The target is a DNA methylase adenine-specific domain-containing protein: MLRLGGKMKFTSEKVNELLGVDEAFKVPDKLMLIMMNREKREQTFKKFLEVERDTSFDWFHEYFESEQAERKTKKQDFTPDSVSDIMAGIVGNADTYFESAAGTGGIAIRHWRHDLIENHNPFSYEPSDDFMVLEEKSERALPFLLFNLSIRGINAIVIHGDSLSREVNNVYYLLNDKNDFLAFSTVNVMPQNRTTMAEFNVSRYIDSPIDHIEADINMWRDNVGNKYDFAAKFIEKYSKLKGISHYDTRTD

The starting nanobody, numbered sequentially along its chain, is: QVQLQESGGGLVQAGGSLRLSCTVSGRILDLDVLGWFRQAAGKGREFVAAMLWDADSTYHTDSVKGRFTISKDSAKNTMYLQMNSLKPEDTAVYYCAHNIRLGSEFKIDRFPNWGQGTQVTVSS

In silico complex, binder last:
């Protein structure tokens, strides 16, 4: 009997061990440091993949339930069906998936798997065929969301901020610049300026900008061609912006 | 890591049929790809057919489309290649291969796990 499925393999103790922490409350901060360091991140991914290679589900779901009881209680009022209906109305483009309260990415992963199997030819699929726009307010959930997307090679924009007030900490973008299903996504941060405020409907940025870009835009363009991707146009545009202050407009 | 073992090869007359089996030890996942390759004497390995384990998605190279059918028995962790209307040019060692994900290409270096191979010989 297959009792040792992926859920049973990633206990709180195992996650703490793999991430090198002695207490669970330290995990979000430690994981964020790992996610912002390409070499350490990819080494960590390989350690997790030695334990479990089934990427069809969120490995951290039960970890969060055991460590985030207050959030679990508050989230009980939120149903998957209502979220699905809202997202269908907002996105309006079958090529782009949108989710306004992504959490650690559990729903996004299920969409990705379903879309891969049902809506694409899995034998000709390329990461550039899919793109996600995800929003998440929780600072504690963010590193797990980035982890879950990057380890699967998913192309995405992740808006860390409040989806209602549009107060945004930072906008991350994940890019599989090799366009290879077996590669991990790079982790990158958009500059904070009037252009990105308009593009991501940001009312104001509430954290300091982060200067972090890993993606090789020329490699990505070579591997994707002119197929499109609107994320490539954003990244090319923003890579030409030379650190313009996020408040170069006179906002109050 | 999965281990793969082919069986069912042999000698068959042109126009005949054979069913190859690939038994997998280990867990096969939803997005795992299993495929058949073959290698004729003096040639490189070439792609024959593949399937995505959890879905009804299959793909066959043009030279075998309509004659070969890939299938599975999940209870036995076994993939099959039903080969009908066999021709002498189908003579080869047939290999079962496994990849945890598949891109747009059926290249040998994209499949890290292989079986030992089973000989299929089609006489005129």
């Amino acid at each position: 009997m297959l009792r040792l499925g992926g859920k049973m393999k990633f206990t709180s103790e195992k996650v703490n061990e793999l991430l090198g922490v002695d207490e669970a409350f330290k995990v979000p901060d430690k994981l964020m440091l790992i996610m912002m360091n390409r070499e350490k991140r990819e080494q960590t991914f390989k350690k997790f993949l030695e334990v479990e290679r089934d990427t069809s589900f969120d490995w951290f779901h039960e970890y969060f339930e055991s460590e985030q009881a207050e959030r679990k209680t508050k989230k009980q009022d939120f149903t998957p069906d209502s979220v699905s209906d809202i997202m269908a109305g907002i996105v309006g483009n079958a090529d782009t998936y949108f989710e306004s309260a992504a959490g650690t990415g559990g729903i996004a992963i299920r969409h990705w798997r379903h879309d891969l199997i049902e809506n694409h030819n899995p034998f000709s699929y390329e990461p550039s065929d899919d793109f996600m726009v995800l929003e998440e307010k929780s600072e504690r959930a963010l590193p797990f969301l980035l982890f879950n997307l990057s380890i699967r090679g998913i192309n995405a924009i992740v808006i860390h901020g409040d989806s209602l007030s549009r107060e945004v900490n930072n906008v991350y973008y994940l890019l599989n610049d090799k366009n290879d299903f077996l590669a991990f996504s790079t982790v990158n941060v958009m500059p904070q300026n009037r252009t990105t405020m308009a593009e991501f409907n940001v009312s104001r940025y509430i954290d300091s900008p982060i200067d972090h870009i890993e993606a090789d835009i020329n490699m990505w363009r070579d591997n994707v061609g002119n197929k499109y991707d609107f994320a490539a146009k954003f990244i090319e545009k923003y890579s030409k912006l030379k650190g313009i202050s996020h408040y170069d407009t006179r906002t109050d | 890591q999965v281990q793969l073992q082919e069986s069912g090869g042999g000698l068959v007359q042109a126009g005949g049929s054979l069913r190859l089996s690939c038994t997998v030890s280990g867990r096969i996942l939803d997005l795992d790809v299993l495929g058949w390759f073959r290698q004729a004497a003096g040639k490189g390995r070439e792609f024959v057919a593949a399937m995505l384990w959890d879905a009804d998605s299959t793909y066959h190279t043009d030279s075998v489309k309509g004659r070969f059918t890939i299938s599975k028995d999940s209870a036995k962790n076994t993939m099959y290649l039903q080969m009908n209307s066999l021709k002498p040019e189908d003579t080869a060692v047939y290999y079962c291969a496994h990849n945890i994900r598949l891109g747009s290409e059926f290249k040998i270096d994209r499949f890290p796990n292989w079986g030992q191979g089973t000989q299929v010989t089609v006489s005129s």

Every structure and outcome here comes from a model's predictions, and none has been measured.

## Step 1

Here we examine D54G, and predicted binding is enhanced. The binder's Asp54, in CDR2, only brushes target Arg113, and glycine only brushes target Ile117. Over in CDR3, Ile100 gains packing against target Leu182. These contacts explain little, though shedding the side chain may let the loops settle. D54G enters the working design.

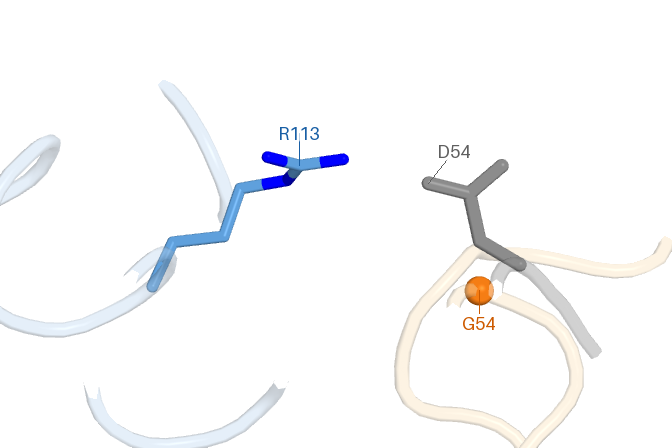
D54G beside target Arg113, with the old side chain gray, the new one orange and target residues blue. Here and below, any dashes link polar atoms that lie close in one sampled model; the description keeps to bonds found in a majority of the models.

## Step 2

For L31H+V33I+R101K+L102I, we compute weaker binding. In CDR1, Leu31 lies against a hydrophobic patch formed by target Trp112, Leu116 and Ile117. Histidine leaves it to hydrogen-bond with target Arg113. The other mutations preserve their contacts, with Ile102 adding target Pro122. The abandoned patch is the likeliest cost, although nothing isolates it, and we keep the working design.

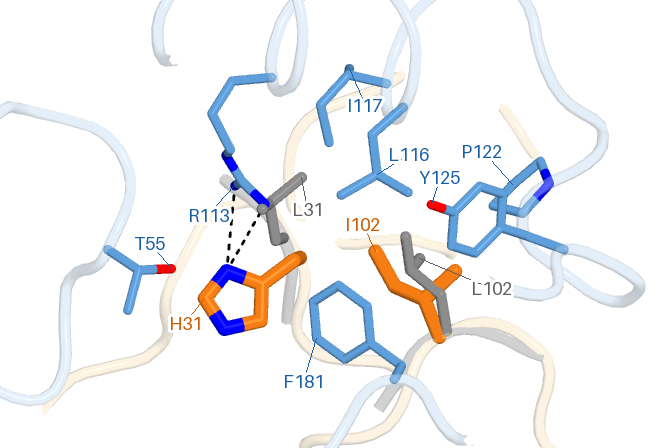
L102I and L31H near target Arg113, Leu116, Ile117, Pro122, Tyr125 and Phe181.

## Step 3

The G54Y+G103R+R110Y variant is expected to keep roughly the same affinity. Neither tyrosine finds a lasting partner. In CDR3, Arg103 forms a salt bridge with target Asp180, which the old Arg110 only grazed, but neighboring Ile100 and Leu102 lose packing on target Leu182 and Tyr125. Gains and losses may cancel, and nothing is carried forward.

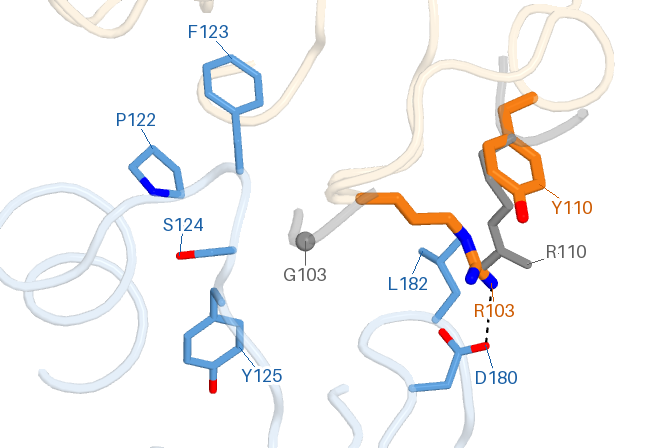
G103R and R110Y with target Pro122 through Tyr125, Asp180 and Leu182.

## Step 4

Against the working design, L31F+D32T+G103N is predicted to bind worse. Threonine removes the salt bridge from binder Asp32 to target Arg53, Phe31 trades target Ile117 for Thr55 and Phe181, and Asn103 holds nothing steadily. The binder shifts, and its Arg27 loses its links to target Glu52 and Arg53. CDR1's polar anchoring seems to suffer, so we move on without these mutations.

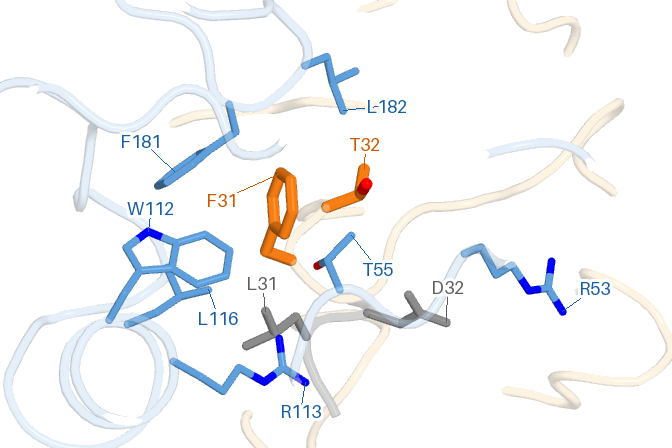
L31F and D32T near target Arg53, Thr55, Trp112, Leu116 and Phe181.

## Step 5

In the model, I100F+L102P+S104R makes the binder less sticky toward the target. All three sit in CDR3. Arg104 reaches target Glu126 for a salt bridge that serine cannot make. However, Pro102 gives up target Leu116 and Tyr125 while gaining Pro122, Phe100 moves from target Leu182 to Arg53, and binder Arg101 loses its salt bridge with target Asp180. The trade appears unfavorable, and the working design stands.

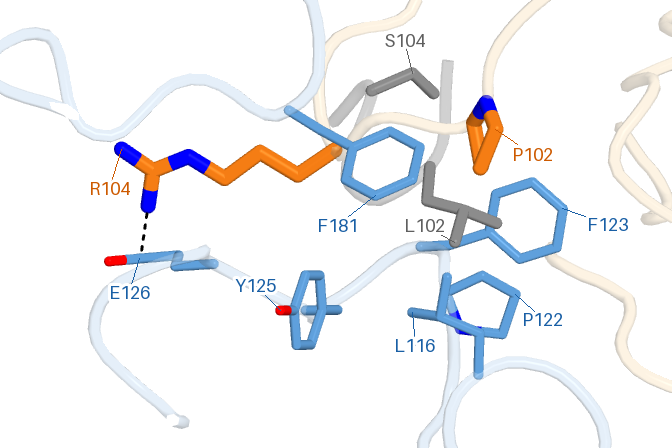
L102P and S104R with target Leu116, Pro122, Tyr125, Glu126 and Phe181.

## Step 6

Carrying R27Y+R101Q+G103A, the binder is predicted to attach about as firmly. Tyr27 gives up salt bridges to target Glu52 and Asp54, but hydrogen-bonds to Glu52, keeps the backbone bond to target Arg53, and removes a positive charge near target Lys9. Gln101 likewise swaps its salt bridge with target Asp180 for a hydrogen bond, while Ala103 touches little. Neutral polar contacts can apparently substitute here. The working design stays.

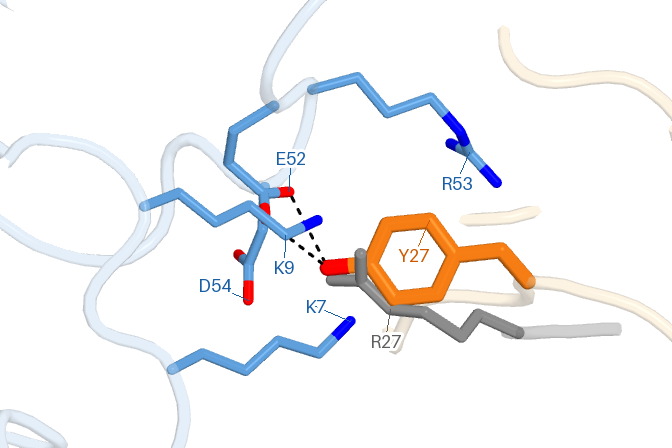
R27Y near target Lys9, Glu52, Arg53 and Asp54.

## Step 7

Now we examine L31F alone, and predicted binding is diminished. The ring keeps leucine's partners, target Trp112, Leu116 and Ile117, and adds Ser56, Arg113 and Phe181. In CDR3, Ser104 gains a backbone bond to target Phe123, while Leu102 loses target Tyr125. More contact need not mean a better fit: this patch probably suits leucine's size and shape, and we keep it.

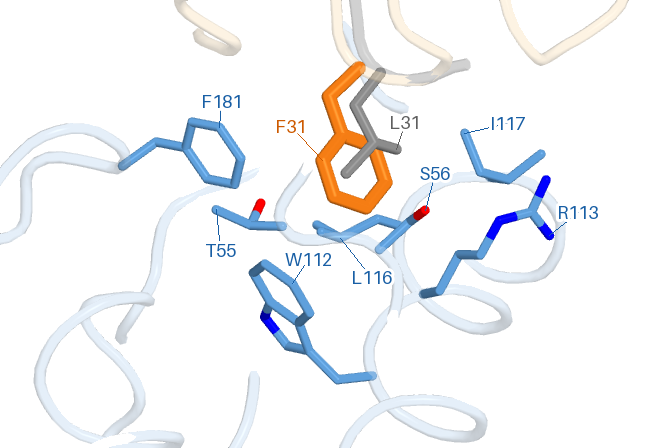
L31F among target Ser56, Trp112, Arg113, Leu116, Ile117 and Phe181.

## Step 8

The computed result for R27K+R101G+L102H+G103A is weaker binding. Lys27 keeps only the backbone bond to target Arg53, and Gly101 has no side chain for target Asp180 or Leu182. His102 bonds to the backbone of target Pro122 but leaves Leu116, and Ala103 contributes little. Unlike in step 6, the lost salt bridges get no replacements at those positions, which may explain the difference. We keep none of this.

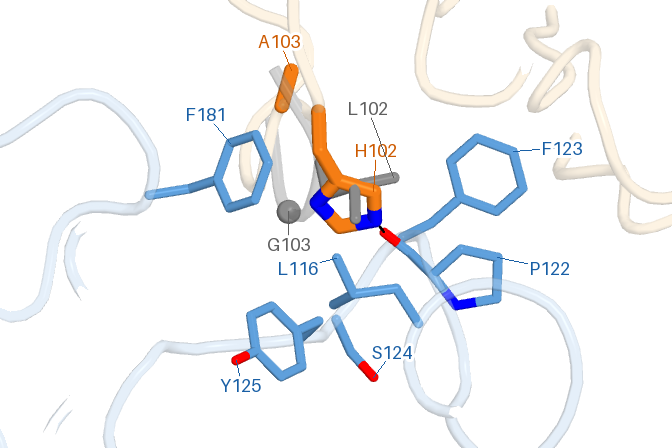
L102H and G103A near target Leu116, Pro122, Tyr125 and Phe181.

## Step 9

The L29W+L31K+L102M+S104I variant is expected to lose a great deal of affinity. The model cannot place it reliably, so we have only the old contacts to reason from. Binder Leu29 rests on target Arg53 and Asp54, and Leu31 and Leu102 both cover hydrophobic surface around target Leu116. Lysine's charge plausibly suits that surface poorly, but any of the mutations could contribute. The working design is unchanged.

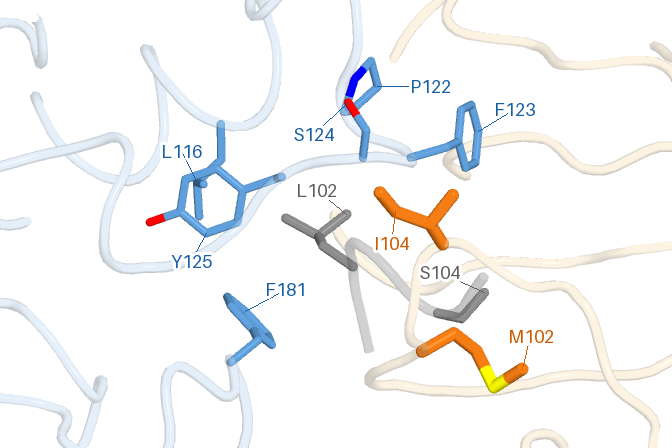
L102M and S104I laid onto the earlier design's pose, near target Leu116, Pro122 through Tyr125, and Phe181.

## Step 10

S104R by itself is predicted to bind worse than the working design. Where serine grazes target Phe123, arginine again pairs with target Glu126, but also approaches the like charge of target Lys227. Binder Ile100, Arg101 and Leu102 lose their respective holds on target Leu182, Asp180 and Tyr125. In this version of CDR3, reaching Glu126 seems to cost more than it returns, so serine stays.

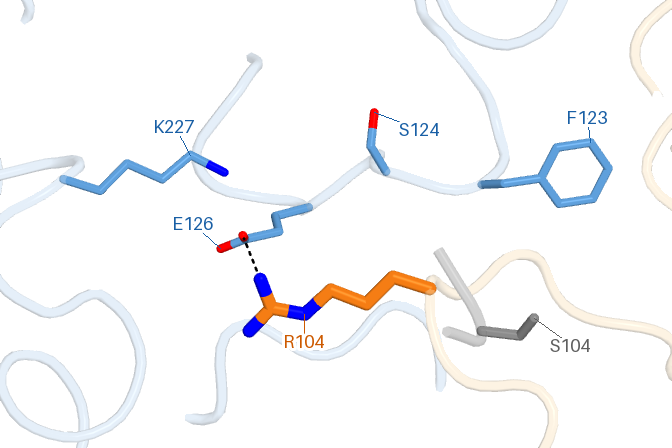
S104R with target Phe123, Ser124, Glu126 and Lys227.

## Step 11

D30G+L52F+R101K+F106Y leaves the modelled binder less sticky. Gly30 loses the salt bridge to target Arg113, Lys101 loses the one to target Asp180, and Tyr106 no longer holds target Phe123. In CDR2, Phe52 spreads from target Pro122 onto Leu116 and Ile117. The binder shifts, with its Phe47 meeting target Phe123 as its Tyr59 lets go. The new packing seemingly cannot cover these losses, and we set the variant aside.

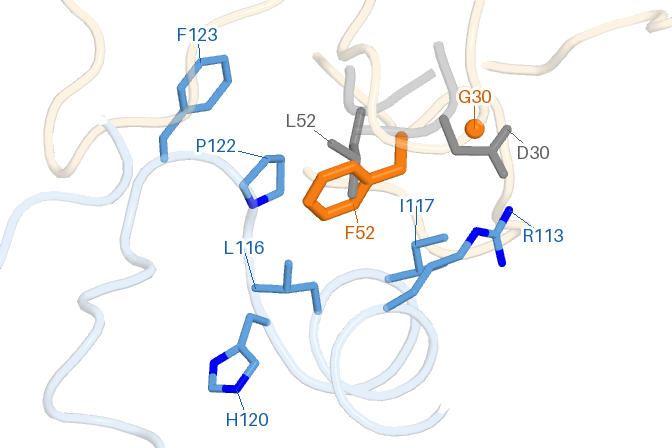
L52F and D30G near target Arg113, Leu116, Ile117, Pro122 and Phe123.

## Step 12

Carrying R27H+D30L+V33A+L102M, the binder is predicted to attach far less firmly, and no trustworthy pose emerges. The mutations remove CDR1 charges that pair with target Glu52, Asp54 and Arg113, shorten a side chain resting on target Phe123, and alter CDR3's hydrophobic contact. Perhaps too many supports change together, but we cannot see which matters. The working design remains.

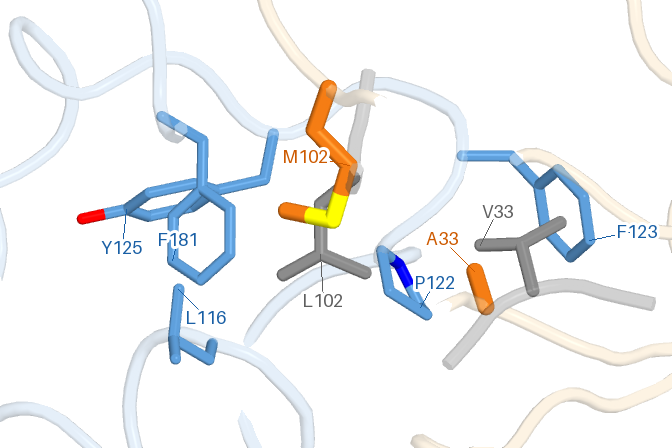
L102M and V33A with target Leu116, Pro122, Phe123, Tyr125 and Phe181.

## Step 13

Next we examine A55G+L102P+S104R+F106L, and predicted binding is enhanced. Pro102 sits on target Pro122 and Phe181, while Arg104 pairs with target Glu126 and lies against Ser124. Leu106 keeps phenylalanine's contact with target Phe123, though binder Val33 loses it, and Gly55 eases off target Ile117.

L102P and S104R also appear in step 5, but this time binder Arg101 keeps its salt bridge to target Asp180. The smaller residues at 55 and 106 may give the loops room, although neither is tested alone. All four mutations join the working design.

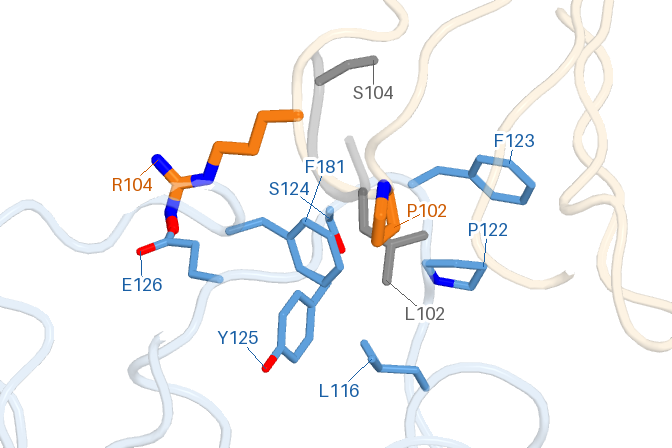
L102P and S104R with target Leu116, Pro122 through Glu126, and Phe181.

## Step 14

For T58S+N99R+I100F, we compute tighter binding. Asn99 has no steady partner, whereas Arg99 lies against target Phe181, an aromatic ring well suited to arginine's flat, charged tip. Ser58 and Phe100 only skim the target.

Binder Arg101 leaves target Asp180 and Leu182 to hydrogen-bond with the backbone of target Arg152 and Phe181, and Asp180 now pairs with binder Arg110. Binder Arg104 adds a backbone bond to target Tyr125. The gain plausibly comes from this reseating of CDR3, and we carry all three mutations forward.

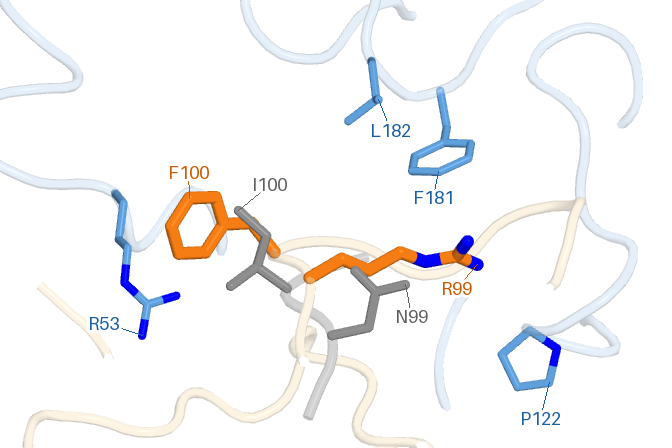
I100F and N99R near target Arg53, Pro122, Phe181 and Leu182.

## Step 15

The L52F+F100S+R110K variant is expected to lose affinity sharply. Lys110 keeps neither arginine's salt bridge with target Asp180 nor its packing on Phe181, and Ser100 remains peripheral. Phe52 adds target Leu116, but the binder shifts, and its Ser57 and Tyr59 come off target Phe123. The resemblance to step 11 suggests that the larger ring displaces CDR2. We keep the working design.

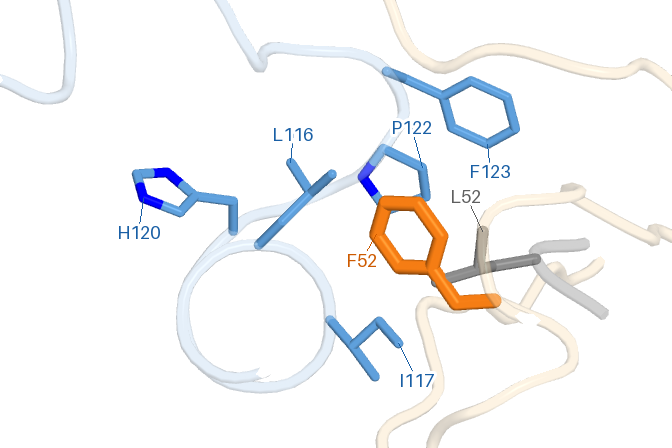
L52F among target Leu116, Ile117, His120, Pro122 and Phe123.

## Step 16

Against the working design, G54L+G103P+R104A is predicted to bind far worse. Proline has no backbone NH, and Gly103's backbone bond to target Pro122 disappears. Ala104 loses both the salt bridge to target Glu126 and the backbone bond to Tyr125. Leu54 reaches target Ile117, but binder Leu52 loses it. CDR3 probably forfeits its grip along this target loop, and we adopt none of these mutations.

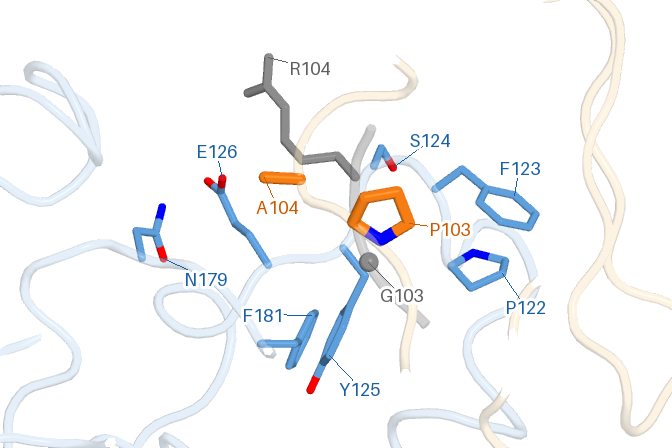
R104A and G103P beside target Pro122 through Glu126, and Phe181.

## Step 17

G54F+G103N+L106I+R110S makes the modelled binder much less sticky. Asn103 exchanges the backbone bond to target Pro122 for a hydrogen bond to target Asp180, while Ser110 loses Asp180 and Phe181. Ile106 still meets target Phe123. Phe54 takes over target Ile117 from binder Leu52, and binder Arg99 leaves target Phe181. The loosening of CDR3 is a likely cause, though no mutation is isolated. The working design stands.

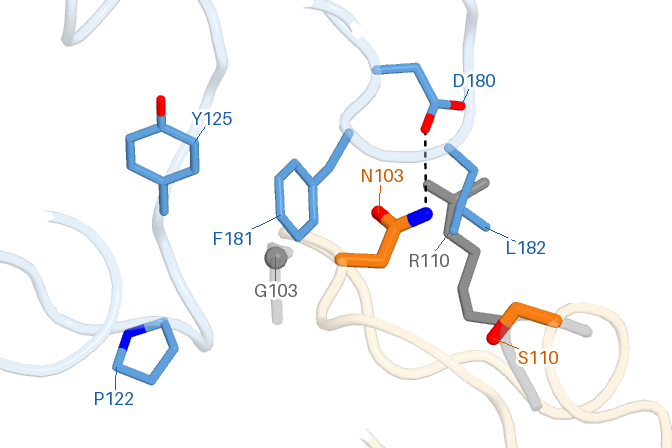
G103N and R110S near target Pro122, Tyr125, Asp180, Phe181 and Leu182.

## What the predictions favor

The best design is the one from step 14, which carries D54G+A55G+T58S+N99R+I100F+L102P+S104R+F106L. It has a confidently modelled interface and is predicted to bind far better than the start.

Its sequence is: QVQLQESGGGLVQAGGSLRLSCTVSGRILDLDVLGWFRQAAGKGREFVAAMLWGGDSSYHTDSVKGRFTISKDSAKNTMYLQMNSLKPEDTAVYYCAHRFRPGRELKIDRFPNWGQGTQVTVSS

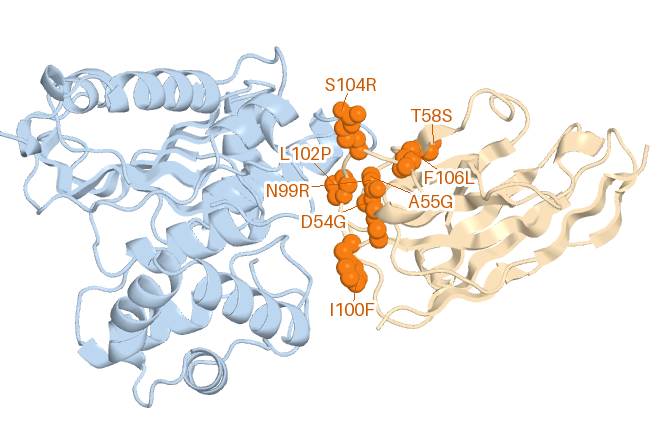
The final complex, with the target pale blue, the binder pale orange and side chains that differ from the start as orange spheres.

In CDR1, the predictions favor Leu31 on the target's Trp112, Leu116 and Ile117 patch, with Leu29 packing nearby. Binder Asp30 and Asp32 complement target Arg113 and Arg53. Position 27 needs a side chain that engages target Glu52: arginine does, and tyrosine appears tolerable.

In CDR2, they favor glycine at 54, the one benefit shown in isolation, and leucine at 52 against target Ile117 and Pro122. Binder Ala50, Ser57 and Tyr59 join CDR3's Leu106 around target Phe123.

In CDR3, they favor a set of residues working together. Pro102, Gly103 and Arg104 follow the target loop from Pro122 to Glu126, supplying packing, backbone bonds and a salt bridge. Binder Arg99, Arg101 and Arg110 gather around target Phe181, with Arg101 bonding to target backbone and Arg110 pairing with target Asp180.

The predictions argue against a larger ring at 31 and, less directly, against one at 52, bulk at 54 and 103 in the final design, or replacing Arg110 there. They also caution against adding a salt bridge without regard to its surroundings: Arg104 lowers predicted affinity alone, yet belongs to the best design once its neighbors change too.